# Edits to a minibinder against a Candidatus Cloacimonadota RNA-binding protein

The target is an RNA-binding protein from Candidatus Cloacimonadota.

Target sequence: MSSFVKISSIIENLIQNLSEKGFSREIKTAFLWRRIVGDILDNKTRILKLDNDVLYILVENNIWLQELVLKKTEILDRLNSQLDPPYQIKNIIFSLSSKKITA

Starting binder sequence: SEEDRREAQALLIMLIILLDLLERNEDGEEEVDEEDVLEAVLDDFDELQEEAKEAGEPGFLGDWTREDVVRAFRKVVEEVEEEEENQ

All structures and changes in binding described here come from computation, not experiment.

## 1. L48E and E51L

Together, L48E and E51L leave predicted binding about the same, so the starting design remains the running best. In binder helix 2, Leu48 packs against target Arg46 and Leu48, while Glu51 forms a salt bridge with that arginine. The replacements give up nearly all of this contact, which suggests that it contributes little.

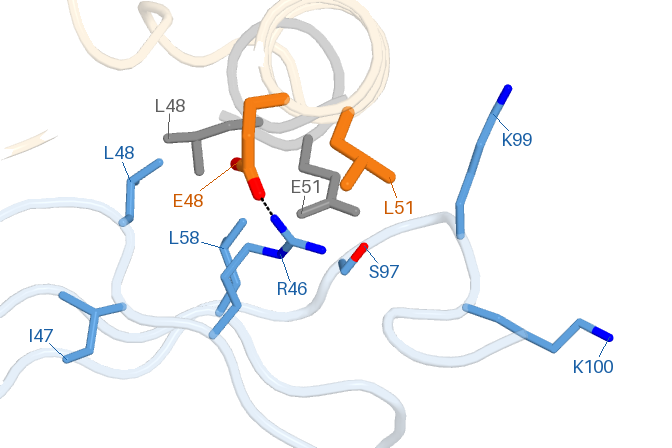
L48E and E51L, with old side chains gray, new ones orange, and target residues including Arg46, Leu48 and Leu58 blue. Only one of the repeated predictions is pictured each time, with dashes for its possible hydrogen bonds; the text goes by what most predictions agree on, which may be fewer bonds.

## 2. E7G and L18E

The design with E7G and L18E is a far poorer predicted binder and is dropped. In binder helix 1, Glu7 pairs with target Lys21, and Leu18 rests against target Ile7, Ile10 and Ile11. The variant cannot be placed reliably. Glycine cannot form the salt bridge, and glutamate would bring charge to a nonpolar patch, so either edit could be responsible.

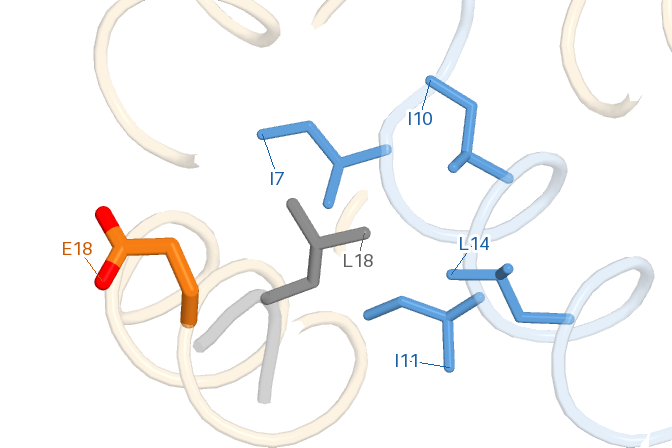
L18E beside target Ile7, Ile10, Ile11 and Leu14.

## 3. L12T and E23M

The calculation strongly disfavors L12T with E23M, and neither is kept. Binder Leu12 lies against target Leu18 and Glu26, while binder Glu23, further along helix 1, forms a salt bridge with target Arg34. No dependable complex emerges after the edits, perhaps because threonine offers less nonpolar surface and suits helices poorly, or because methionine cannot pair with a charge.

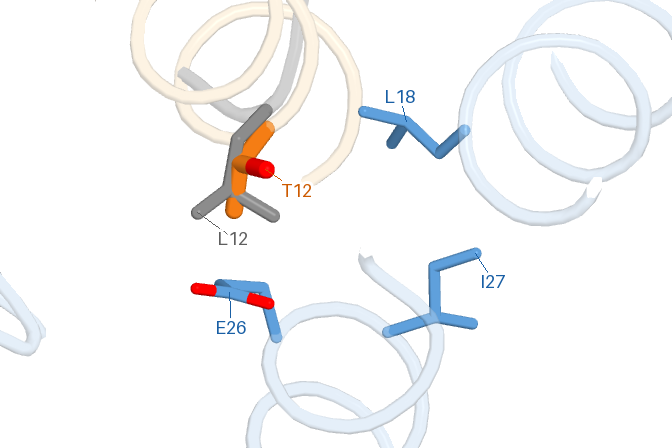
L12T near target Leu18, Glu26 and Ile27.

## 4. L15D and N25V

With L15D and N25V, the modelled interaction gets much weaker, and the running best stands. Binder Leu15 sits among target Ile11, Leu14, Ile15, Leu18 and Ile27, whereas binder loop residue Asn25 only grazes target Ile7. The new binding geometry is uncertain. Burying aspartate in a hydrophobic cluster is a plausible cause, though the edits are not tested separately.

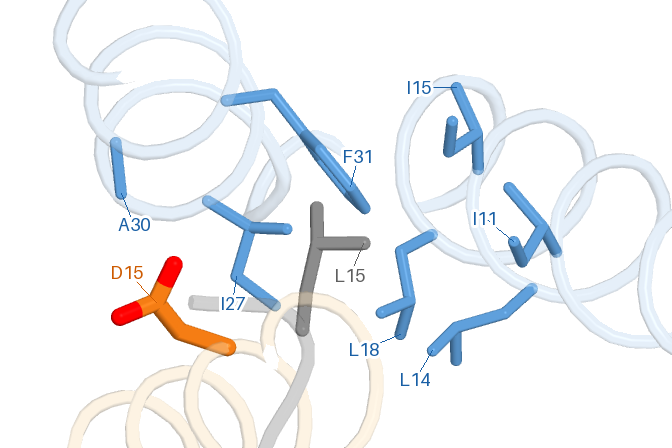
L15D among target Ile11, Leu14, Ile15, Leu18 and Ile27.

## 5. L15R and E30N

L15R and E30N are predicted to weaken binding greatly and are discarded. Binder Glu30, in a loop, only skims target Val5, Lys6 and Ile7, so it has much less contact to lose than binder Leu15. The complex is again ill defined. Taken with design 4, this suggests that the hydrophobic cluster accepts neither charge.

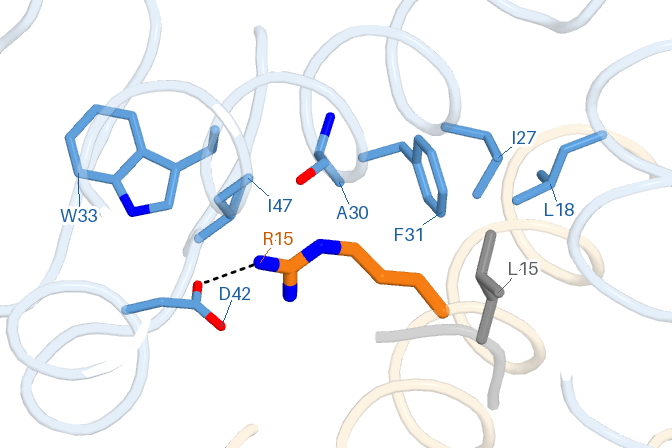
L15R with target Leu18, Ile27, Ala30 and Phe31.

## 6. E34Y and D44I

Combining E34Y and D44I gives a much poorer predicted binder, which is set aside. In binder helix 2, Glu34 hydrogen-bonds to target Ser3, and Asp44 holds target Arg46 through a salt bridge and a backbone hydrogen bond. Isoleucine cannot supply that charge pairing, and tyrosine adds bulk, but without a reliable model both explanations are tentative.

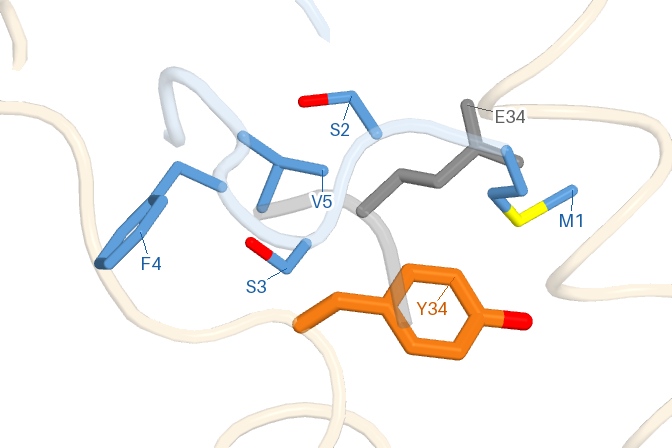
E34Y beside target Ser2, Ser3, Phe4 and Val5.

## 7. F60L and E79F

The pair F60L and E79F is disfavored by the calculation and is not retained. At binder loop position 60, leucine still touches target Lys49 but loses target Leu48. In binder helix 3, Phe79 trades hydrogen bonds to target Asn13 and Asn17 for packing against Asn13. The salt bridge from binder Glu7 to target Lys21 also disappears, so lost polar contacts may contribute.

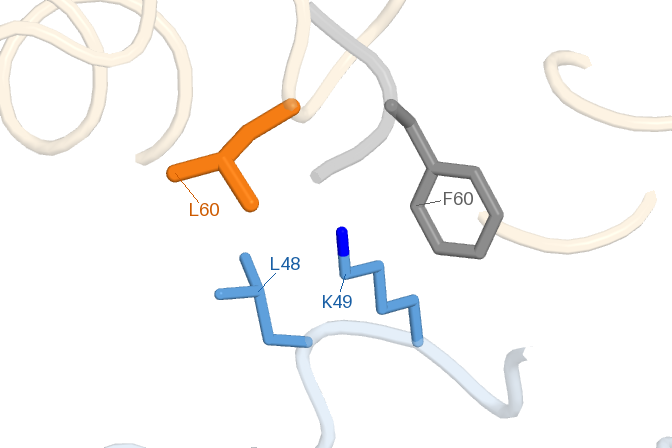
F60L next to target Leu48 and Lys49.

## 8. E47D and E84K

E47D and E84K make little difference to the modelled interaction, and the running best is unchanged. Shortening binder Glu47 moves its salt bridge from target Arg46 to target Lys99, possibly an even exchange. Binder position 84 makes only glancing contact with either charge.

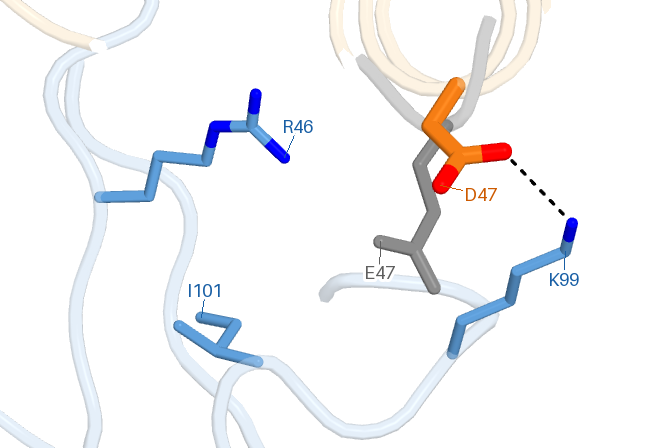
E47D with target Arg46, Lys99 and Ile101.

## 9. E34Q and F60Y

The calculation is essentially indifferent to E34Q with F60Y, so neither is adopted. Binder Gln34 loses a side-chain hydrogen bond to target Ser3 but keeps the bond between their backbones, which needs no charge. Binder Tyr60 retains target Lys49 and loses target Leu48, as leucine does, so that loss alone is unlikely to explain design 7.

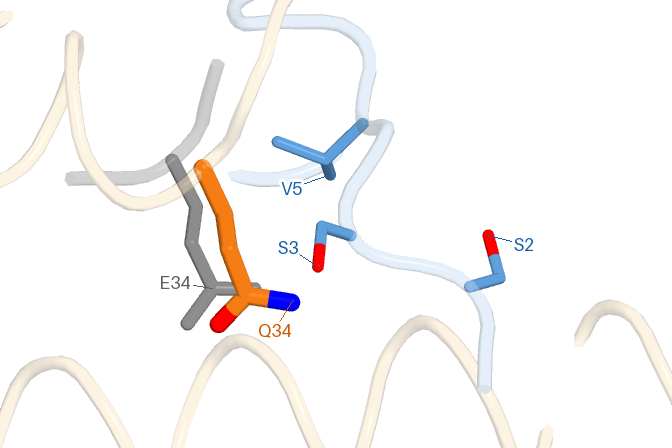
E34Q near target Ser2, Ser3 and Val5.

## 10. R24Q and D33E

Predicted binding holds roughly level with R24Q and D33E, which are not carried forward. Binder position 24 loses only a faint contact with target Ala103. In the binder loop, Glu33 packs against target Phe4, which the shorter aspartate merely brushes, but this brings no evident benefit.

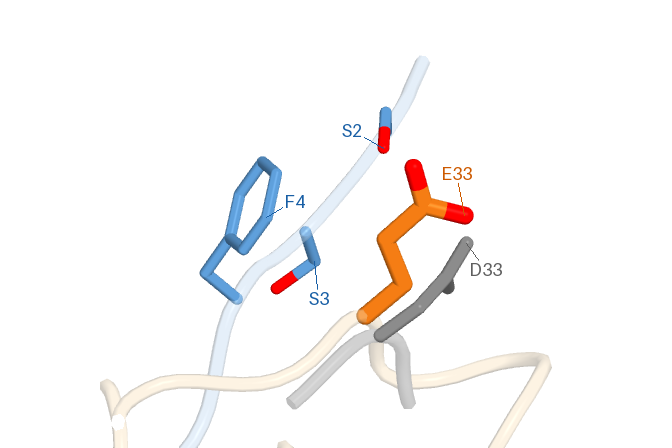
D33E alongside target Ser2, Ser3 and Phe4.

## 11. E7K and G59P

After E7K and G59P, the modelled interaction gets far weaker, and the design is dropped. Binder Lys7 would put a like charge where glutamate pairs with target Lys21. Binder Gly59 hardly meets target Lys49, but proline could distort its loop. With no trustworthy placement of the variant, the cause stays open.

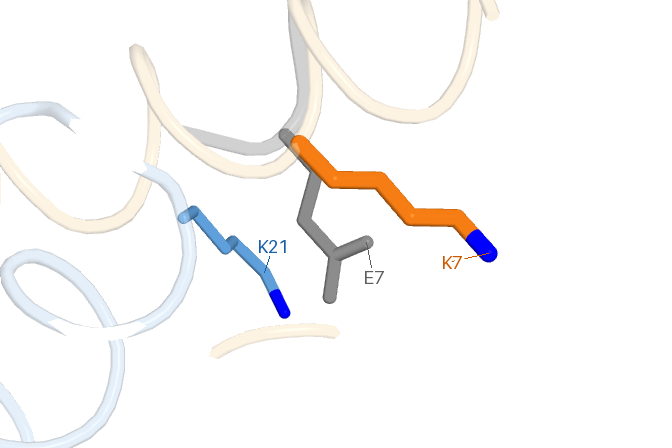
E7K and target Lys21.

## 12. L11E and D33P

The design with L11E and D33P is a better predicted binder and becomes the running best. In binder helix 1, Glu11 preserves leucine's packing against target Leu14 and Leu18, while adding a hydrogen bond to target Asn17 and a salt bridge to target Lys21. Glutamate seems to suit this rim of the hydrophobic patch, where its methylenes can cover nonpolar surface and its carboxylate can reach polar partners.

Binder Pro33 lies against target Phe4 and may stiffen the loop. Nearby, target Ile7 gains a backbone hydrogen bond with binder Gly28 and packs with binder Val37 instead of Val32. Either edit, or both, could account for the gain.

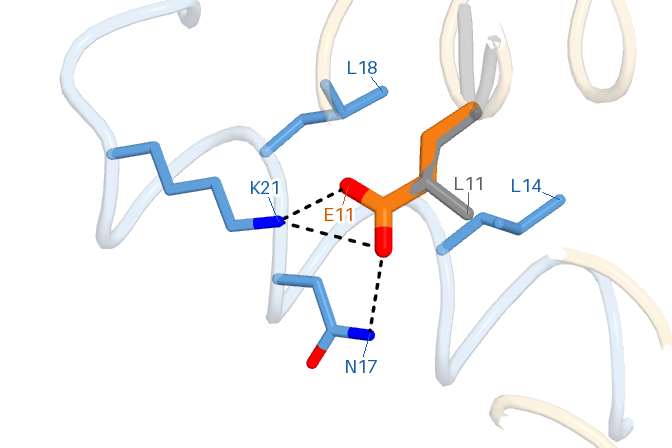
L11E with target Leu14, Asn17, Leu18 and Lys21.

## 13. I16T and D44N

Made on the new running best, I16T and D44N are predicted to weaken binding and are rejected. Binder Thr16 loses isoleucine's contact with target Ile47, and neutral binder Asn44 gives up the salt bridge to target Arg46. As in design 6, the result is consistent with a useful acid at position 44, although the lost packing may matter too.

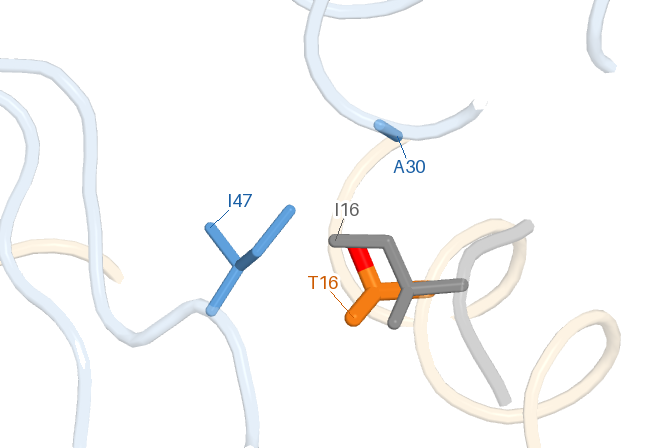
I16T near target Ala30 and Ile47.

## 14. D20R and E81L

D20R and E81L are favored by the calculation, and both join the running best. Neither outgoing binder residue has a consistent target contact at this stage. Binder Arg20 packs against target Arg46 despite their like charges, and binder Leu81 lightly touches target Ser3, Phe4 and Val5. These contacts do not readily explain the gain.

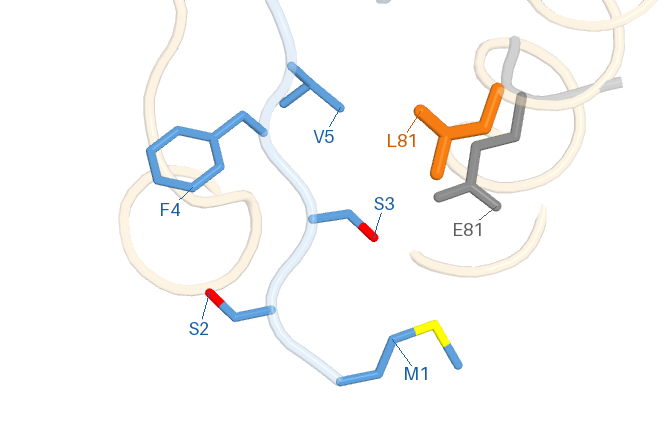
E81L beside target Ser3, Phe4 and Val5.

## 15. V32I and G59S

Adding V32I and G59S yields a comparable predicted binder, so the running best stays. Binder Ile32 keeps valine's backbone hydrogen bond with target Val5. Binder Ser59 gains a backbone hydrogen bond to target Lys49 and contact with target Tyr56, but binder Phe60 loses its packing on that lysine, perhaps offsetting the additions.

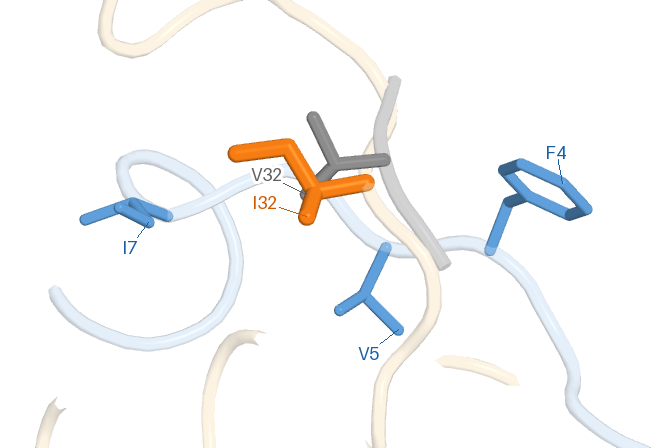
V32I with target Phe4, Val5 and Ile7.

## 16. E31R and V77W

E31R and V77W are predicted to weaken binding sharply and are not kept. Binder position 31 shifts from target Lys6 to Phe4 and Val5. In binder helix 3, Trp77 engages target Ser3, Val5 and Ile10, where valine makes scant contact. Meanwhile, binder Leu18, Leu19 and Arg20 lose target Ile7, Ala30 and Arg46, respectively, although helix 1 gains other contacts. The larger side chains may push the interface into a less favorable fit.

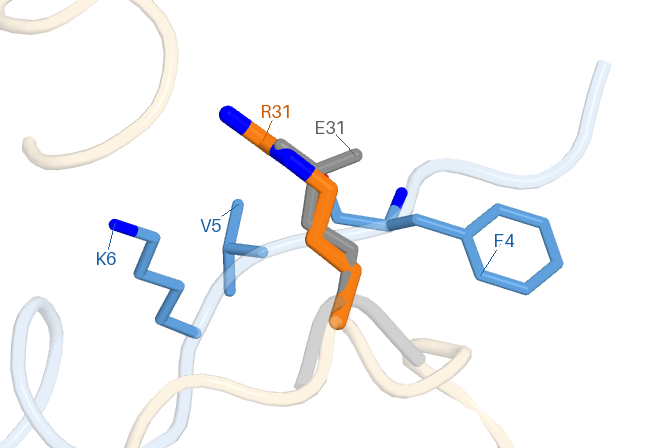
E31R next to target Phe4, Val5 and Lys6.

## 17. R24I and F60E

With R24I and F60E, the design is a far poorer predicted binder and is discarded. Binder Arg24 has no stable target partner, whereas binder Phe60 rests against target Lys49. The variant's placement is unresolved. Since tyrosine is tolerated and the leucine design is disfavored, position 60 may prefer an aromatic ring, though each comparison includes a second edit.

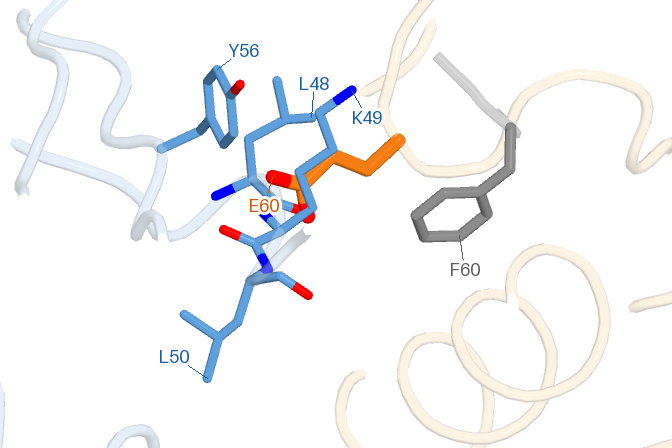
F60E, overlaid on the earlier design's pose, with target Leu48, Lys49, Leu50 and Tyr56.

## The final design and what the target favors

Design 14 is the best overall. It carries L11E, D20R, D33P and E81L and is a far better predicted binder than the start.

Final binder sequence: SEEDRREAQAELIMLIILLRLLERNEDGEEEVPEEDVLEAVLDDFDELQEEAKEAGEPGFLGDWTREDVVRAFRKVVEEVLEEEENQ

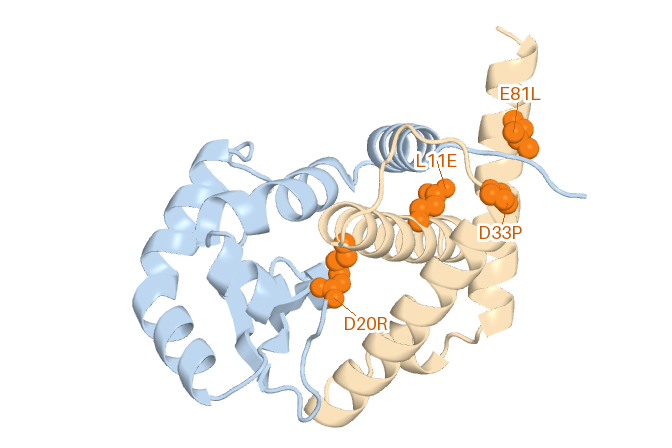
The final complex, with the target pale blue, the binder pale orange and side chains that differ from the start as orange spheres.

Because the edits come in pairs, preferences at single positions are inferred. The predictions favor a nonpolar face on binder helix 1, where Leu12, Met14, Leu15, Leu18, Leu19 and Leu22 cover the target patch around Ile7, Ile11, Leu14, Leu18 and Ile27. At its rim, they favor glutamates at binder positions 7 and 11, within reach of target Lys21.

Binder Gly28, Val32 and Glu34 form backbone hydrogen bonds along the target's N-terminal segment, an arrangement that accommodates proline at binder position 33. Elsewhere, the predictions lean toward an acid at binder position 44, facing target Arg46, and an aromatic ring at binder position 60, against target Lys49. Binder Arg20 and Leu81 are favored together for unclear reasons, while binder positions 47, 48 and 51 tolerate the replacements tried.

The calculation disfavors designs that put charge at binder positions 15 or 18, threonine at 12 or 16, or arginine at 31 together with tryptophan at 77, as well as those that remove the acid at 7 or 44. Extra contacts alone do not ensure a better predicted binder.